A nanobody against a winged helix-turn-helix protein

The target was a protein from Alphaproteobacteria containing a winged helix-turn-helix domain, and the sequence used may represent only one domain of it.

Target sequence: MALIEEVMFRRLDVRLAQWLLERAEAEGSHLRVTHQQIAHELGSAREVVSRQLKDFERRGWLALGRGAVDIAKPEALRTFLHTESR

The binder was a nanobody, with three binding loops called CDR1, CDR2 and CDR3.

Starting nanobody: QVQLQESGGGLVQPGGSLRLSCTASESIFSLHRVGWYRQISGKERELVARIFIGNGVTDYSDSVKGRFTITRDNTKNTVYLQMNSLKRGDTAVYYCNALITSDEYDENIWGQGTQVTVSS

Predicted complex (target, then binder):
């Protein structure tokens, strides 16, 4: 139980960054999406996704609104993916 | 309903400065982001600068980085665009835009625009 949860948390930040960038290629940098919807698509819990989104916001990479995620610094997300995907 | 009032446009020489103001009719804290767009004659409206109200993050188009600065005064419900080192290519109508988000809908609000003309 704890091991499975630990493995899932270890990969979520990479999967979330990738999901955000792929969605933005289709829709632009302003995403009308809820944390629950993102969690459903990533197979994760809403609270876990919310925590990771808030960490990205704290870093200044995105801004969170009600029903919205704005990618303010897409290059920072791309750099994060490049660095962490290994 | 939130309304936006722009001011501060005018005629200025190349190298000069102007400060645009955008005042919201309600508390700025009800807004997700506030930004400045411009329409150069014969072109599409383009983003100049924006500020996200929740975390204060700013974003600038490459053409204005280092010359323009977006700031806010929460006590006056006003967002400013300080434009320095103005070039003839900055001549445009400048529009304030605000985005309000909710769980169900986005609402974009536009000002009526203010003319900035850079000419000798």
């Amino acid at each position: 139980m704890a091991l499975i949860e630990e493995v899932m948390f270890r990969r979520l930040d990479v999967r979330l960054a990738q999901w955000l960038l792929e969605r933005a290629e289709a829709e632009g940098s302003h995403l009308r999406v809820t944390h629950q919807q993102i969690a459903h698509e990533l197979g994760s819990a809403r609270e876990v996704v919310s925590r990771q989104l808030k960490d990205f916001e704290r870093r200044g990479w995105l801004a969170l609104g009600r029903g919205a995620v704005d990618i303010a610094k897409p290059e920072a997300l791309r750099t994060f993916l490049h660095t962490e995907s290994r | 309903q939130v309304q936006l009032q722009e001011s501060g446009g005018g005629l200025v020489q190349p190298g000069g400065s102007l400060r645009l103001s955008c005042t919201a009719s309600e508390s700025i804290f009800s807004l997700h982001r506030v930004g400045w767009y411009r329409q150069i004659s014969g072109k599409e409206r383009e983003l100049v600068a924006r500020i996200f109200i929740g975390n204060g993050v700013t974003d600038y188009s490459d053409s204005v980085k280092g010359r323009f600065t977006i700031t806010r005064d929460n006590t006056k419900n006003t967002v400013y665009l300080q434009m320095n080192s103005l070039k003839r290519g900055d001549t445009a109508v400048y529009y304030c835009n605000a985005l309000i988000t909710s769980d169900e809908y986005d609402e974009n609000i536009w000002g009526q625009g203010t003319q900035v003309t850079v000419s000798s």

Residues are numbered sequentially along each chain, without an antibody numbering scheme. The site lay mainly on the target's β-strands, which carry H30, R32, L62 to G65, A68 and D70, and on adjoining loops, which carry G60, R66, A72 and K73. All structures and effects on binding were computed, and none was tested by experiment. Each mutant was made from, and compared with, the best design so far, called the template.

1. T101M replaced a CDR3 threonine that hydrogen-bonded to the backbone of target R66 and packed against target A68. Where this substitution was made, predicted affinity fell sharply. No reliable binding pose emerged. Methionine is longer and has no hydroxyl, so it probably suited a close polar contact with the backbone poorly.

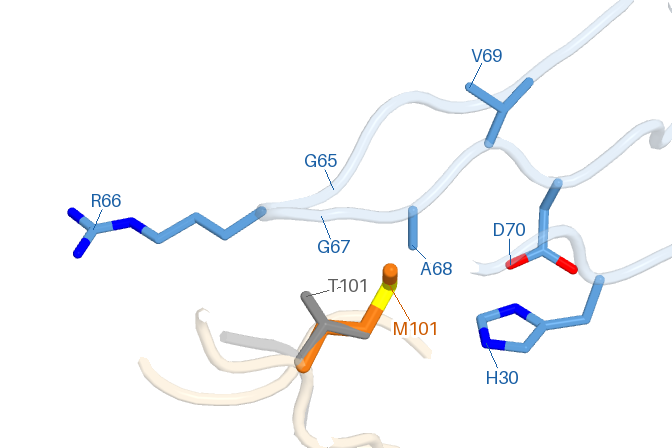
T101M superposed on the template's pose near target G65, R66 and A68, with the old side chain gray, the new one orange and target residues blue. These views use one predicted model apiece and draw its polar contacts as dashes; the text goes by what most predictions agree on, which may be fewer bonds.

2. D106E lengthened a CDR3 aspartate that hydrogen-bonded to target H30 and both packed against and formed a salt bridge with target R32. Modeled binding went down steeply, and the nanobody could not be placed with confidence. Since the charge was unchanged, the extra methylene may have carried the carboxylate beyond the spot where it could serve both partners.

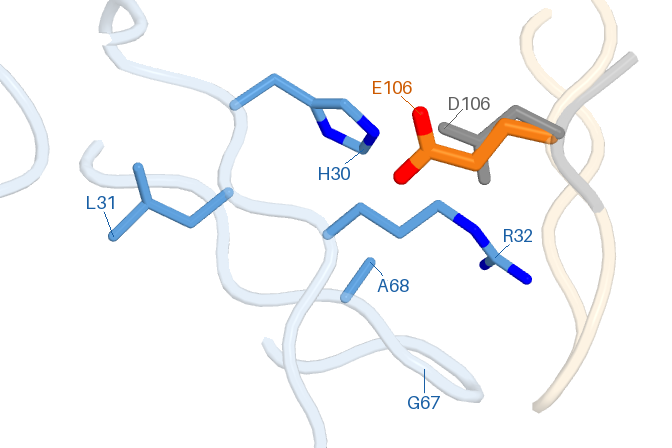
D106E superposed on the template's pose, with target H30 and R32.

3. F52M/Y105H changed a CDR2 phenylalanine lying against target A63, D70 and A72, and a CDR3 tyrosine that only grazed target R32. The pair greatly weakened the predicted interaction and left no dependable pose. Losing the flat ring at 52 was a plausible cause, although neither substitution was tried alone.

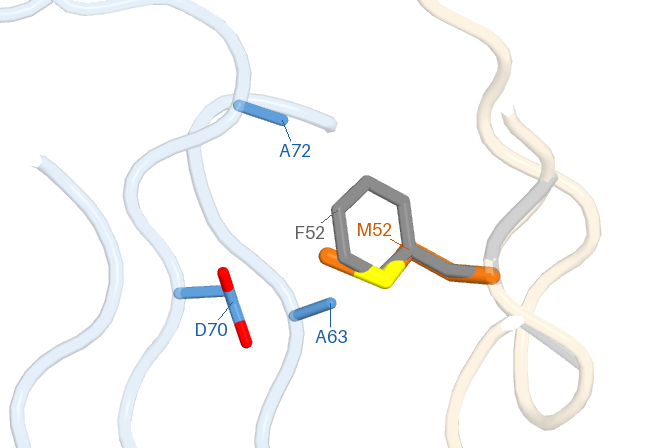
F52M superposed on the template's pose, with target A63, D70 and A72.

4. F29S/H32F/Y105G altered three residues. In CDR1, F29 had no steady target contact, while H32 packed against target A63 and L64 and hydrogen-bonded to target D70. Y105 in CDR3 brushed target R32. With these in place, the target was predicted to be engaged better, and the mutant became the template. Binder F32 gave up the hydrogen bond but spread across target H30, A63, L64, G65 and D70, and binder L99 now packed against target H30. The contacts at 29 and 105 were unchanged. A larger nonpolar ring may suit this stretch of strand, where alanine and glycine leave a flat surface, but the gain belonged to the three substitutions together.

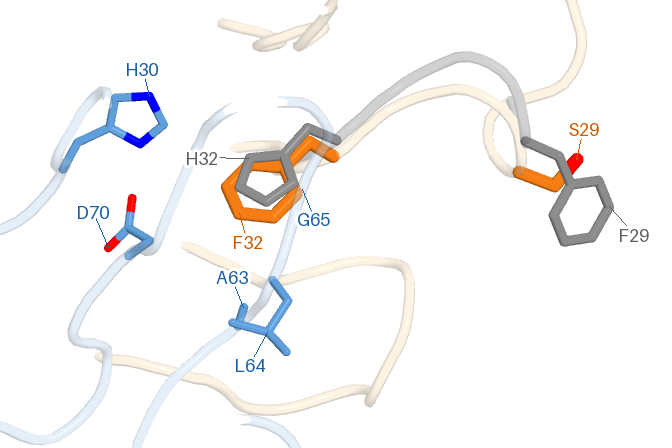
H32F and F29S, with target H30, A63, L64, G65 and D70.

5. F32L/G105Y/D106T exchanged the new CDR1 ring, the glycine at the fringe of target R32, and the aspartate linking target H30 and R32. Computed affinity dropped far below the template's, and no trustworthy complex was obtained. Leucine offers less flat surface than phenylalanine, and threonine cannot form a salt bridge. Either loss might have been enough.

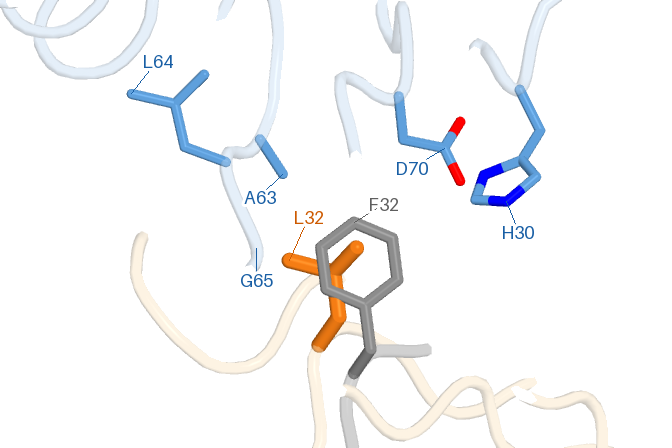
F32L, with target H30, A63, L64, G65 and D70.

6. S102T/N108E changed two CDR3 residues: S102, whose backbone hydrogen-bonded to target R32, and N108, which made no lasting target contact. Predicted binding went up, and both substitutions entered the template. T102 kept the backbone bond, and E108 stayed clear of the target. Elsewhere in the binder, T101 gained packing against target G65 and D103 gained a backbone hydrogen bond to target R32, while R50 lost its salt bridge to target D70. The branched threonine may have steadied the loop, though its effect was not separated from that of E108.

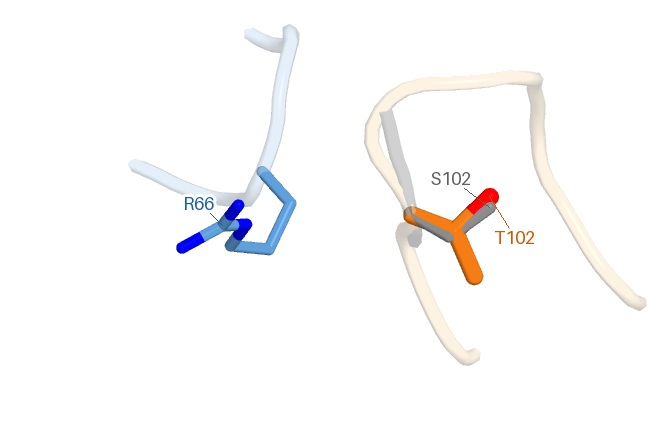
S102T, with target R66.

7. R33Q replaced the CDR1 arginine that formed a salt bridge with target D70. This substitution severely weakened the modeled interaction, and the pose became uncertain. Glutamine can donate hydrogen bonds but is shorter and neutral. With the binder's R50 no longer paired with D70, the charge of R33 was probably hard to spare.

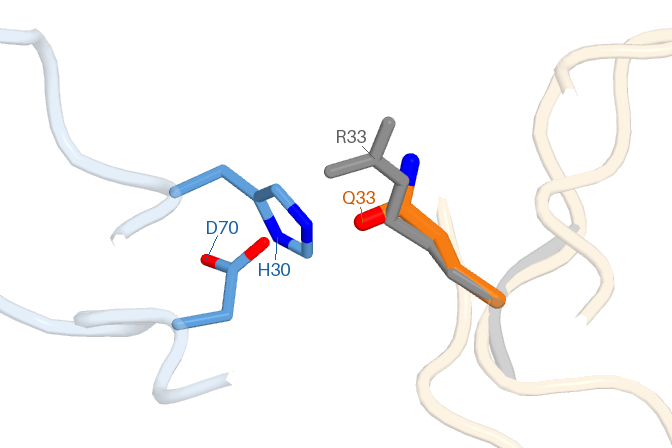
R33Q superposed on the template's pose, with target H30 and D70.

8. R33S/L99K/T102S changed the arginine paired with target D70, the CDR3 leucine resting on target H30, and the threonine whose backbone bonded to target R32. With all three in place, predicted engagement was far poorer than the template's, and no convincing pose was found. Removing the salt bridge could have accounted for this, so the mutant said little about positions 99 and 102.

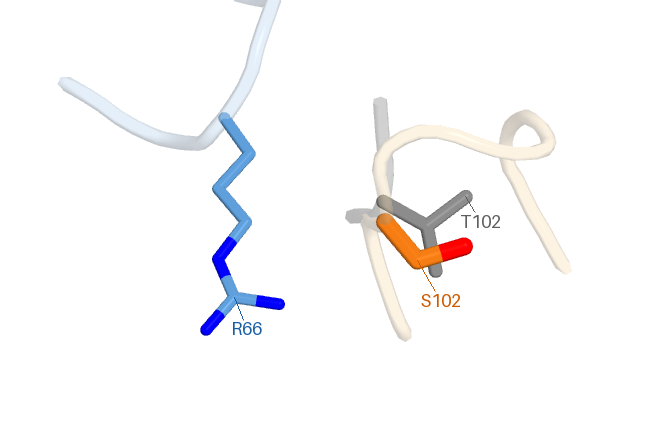
T102S, with target R66.

9. G105Y/D106N restored tyrosine at the edge of target R32 and converted the aspartate that held target H30 and R32 into its amide. Predicted affinity fell a long way, with no well-defined complex. Asparagine has nearly the shape of aspartate but lacks its charge, and the starting design had accommodated Y105. The lost salt bridge was therefore the likelier cause, although the tyrosine could not be ruled out.

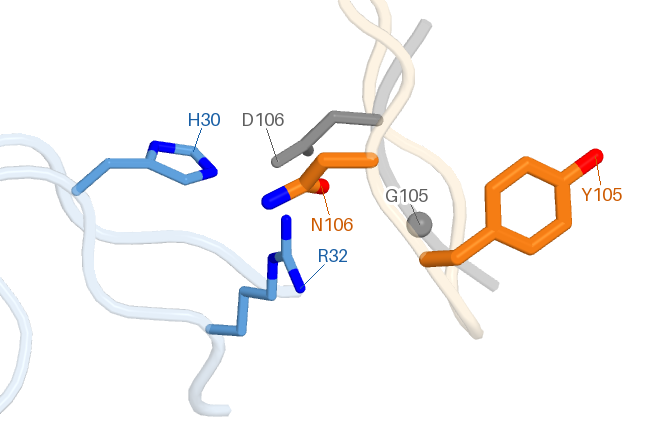
D106N and G105Y, with target H30 and R32.

10. F32Y/D59S/D103I touched every loop. Binder F32 covered target H30, A63 to G65 and D70, and D59 lay just within reach of target A72 and K73. D103 had a backbone hydrogen bond to target R32 and a salt bridge to target R66. Computed binding declined drastically, and the model settled on no reliable arrangement. Isoleucine could not pair with R66, and the tyrosine hydroxyl may have crowded a snug surface, but the effects could not be disentangled.

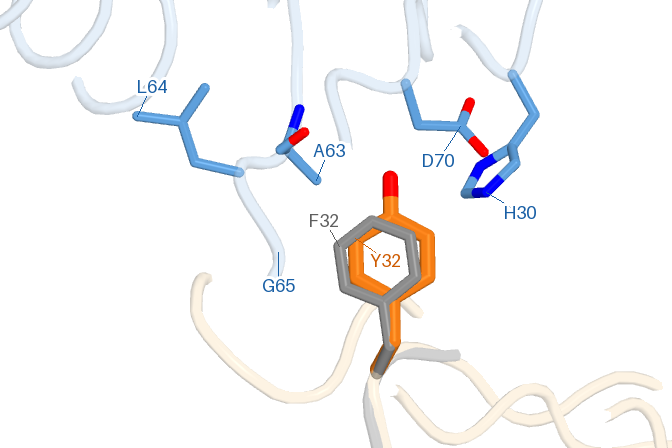
F32Y superposed on the template's pose, with target H30, A63, L64, G65 and D70.

11. G105D put an acid in place of the CDR3 glycine that skimmed target R32. The substitution weakened the predicted interaction. D105 remained at the fringe of the arginine and formed no salt bridge, so the contacts did not explain the decline. It may have restricted the loop or repelled the binder's neighboring acids, D103, E104 and D106.

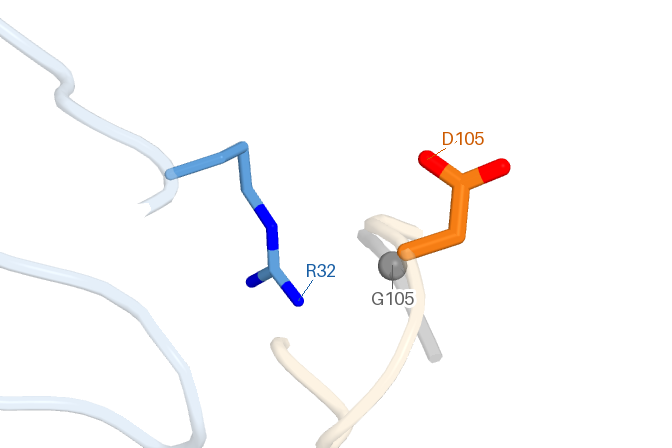
G105D, with target R32.

12. T102S/G105S placed serine at two CDR3 positions, one bonded through its backbone to target R32 and the other scarcely in contact with it. The target was predicted to be engaged much worse than by the template, and no credible pose remained. Serine had made the same backbone bond in earlier designs, so the template's contacts offered no clear reason. A change in the loop's preferred shape was one possibility.

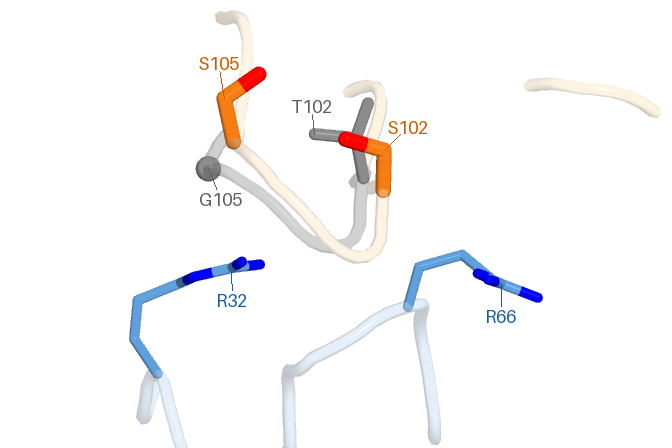
T102S and G105S superposed on the template's pose, with target R32 and R66.

13. E104Q neutralized a CDR3 glutamate that made only glancing contact with target R32. Predicted affinity was about preserved, and the template was kept. Q104 was just as peripheral, which suggested that a negative charge close to the arginine added little without actually pairing with it.

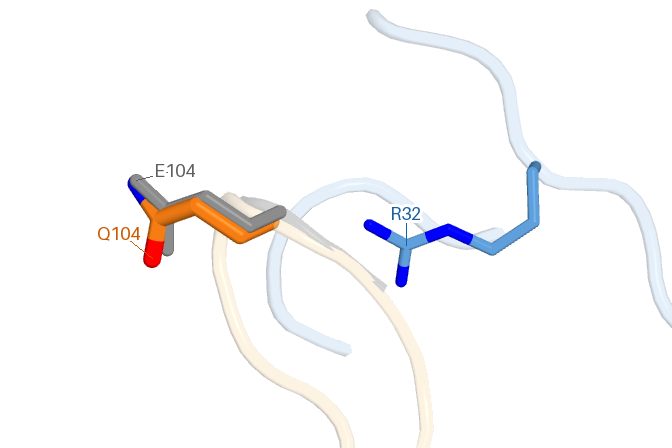
E104Q, with target R32.

14. L99Q/T102E replaced the leucine lying against target H30 and the threonine whose backbone met target R32. Modeled binding went down heavily, and the nanobody's placement was unreliable. Glutamine may have made a poorer packing partner, or the long, charged glutamate may have disturbed the loop. The mutant did not distinguish between these explanations.

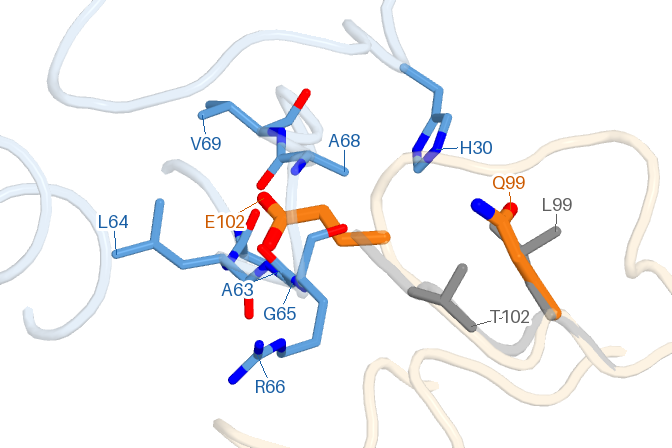
T102E and L99Q superposed on the template's pose, with target H30, G65, R66 and A68.

15. D59A trimmed the aspartate at the end of CDR2 that lightly touched target A72 and K73. This strengthened the predicted interaction, and the mutant became the template. A59 only brushed A72, and binder N55 lost its hydrogen bond to the backbone of target L62, so the contacts did not account for the gain. The aspartate had formed no salt bridge with K73, and removing an unpaired charge from the rim may have lowered the cost of shedding water.

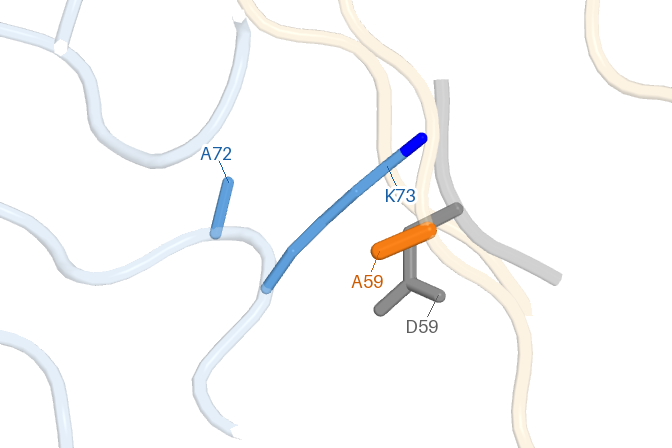
D59A, with target A72 and K73.

16. R33S shortened the CDR1 arginine that still paired with target D70. With serine in place, predicted engagement was far worse than the template's, and no firm pose emerged. Serine and glutamine had now each had this effect alone, supporting the inference that D70 needed a long, positively charged partner.

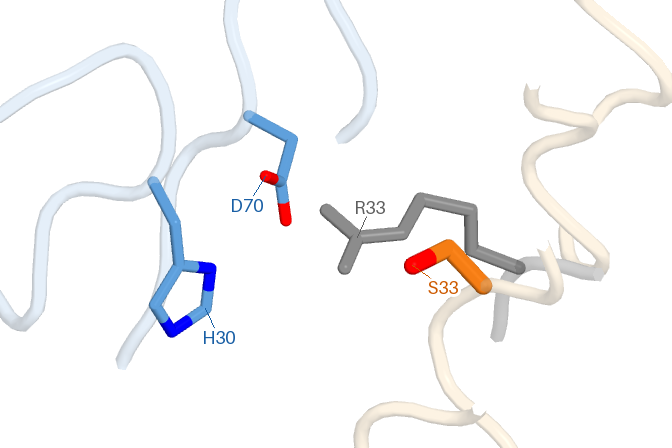
R33S, with target H30 and D70.

The best design overall was mutant 15, which carried F29S/H32F/D59A/S102T/Y105G/N108E. It was predicted to bind far better than the starting nanobody, and its interface was modeled with confidence.

Final nanobody: QVQLQESGGGLVQPGGSLRLSCTASESISSLFRVGWYRQISGKERELVARIFIGNGVTAYSDSVKGRFTITRDNTKNTVYLQMNSLKRGDTAVYYCNALITTDEGDEEIWGQGTQVTVSS

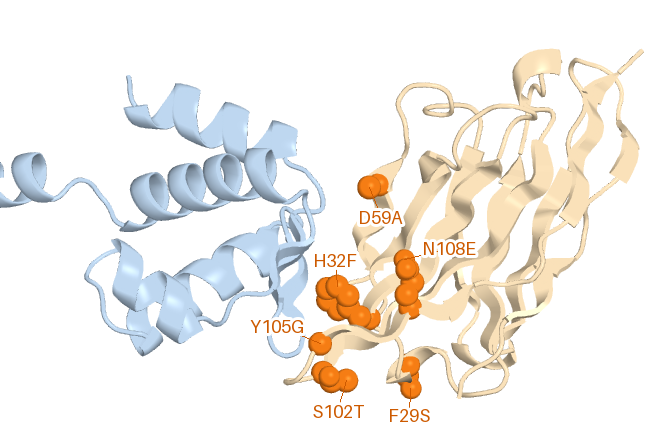
The whole final complex, with the target pale blue, the nanobody pale orange and the side chains that differ from the start as orange spheres.

The predictions favored a binder that combined flat packing on the target's strands with precisely placed charges. Single substitutions gave the clearest support to arginine at binder position 33 for target D70, aspartate at 106 for target H30 and R32, and a small hydroxyl-bearing threonine at 101 for the backbone of target R66. Less direct evidence favored phenylalanine at 32 and 52, flanking target A63 and D70, leucine at 99 against target H30, and aspartate at 103 for target R66. Binder V57 packed on target G60 but was never varied. The backbone at 102 and 103 held target R32, with threonine at 102 and glycine at 105 present in the best-performing version of that loop.

At the rim, the models preferred alanine to aspartate at 59 and accepted either glutamate or glutamine at 104. The changes to avoid, on these predictions, were removing the charge at 33, lengthening or neutralizing the acid at 106, putting a long nonpolar side chain at 101, and adding an acid at 105 simply because an arginine lay nearby.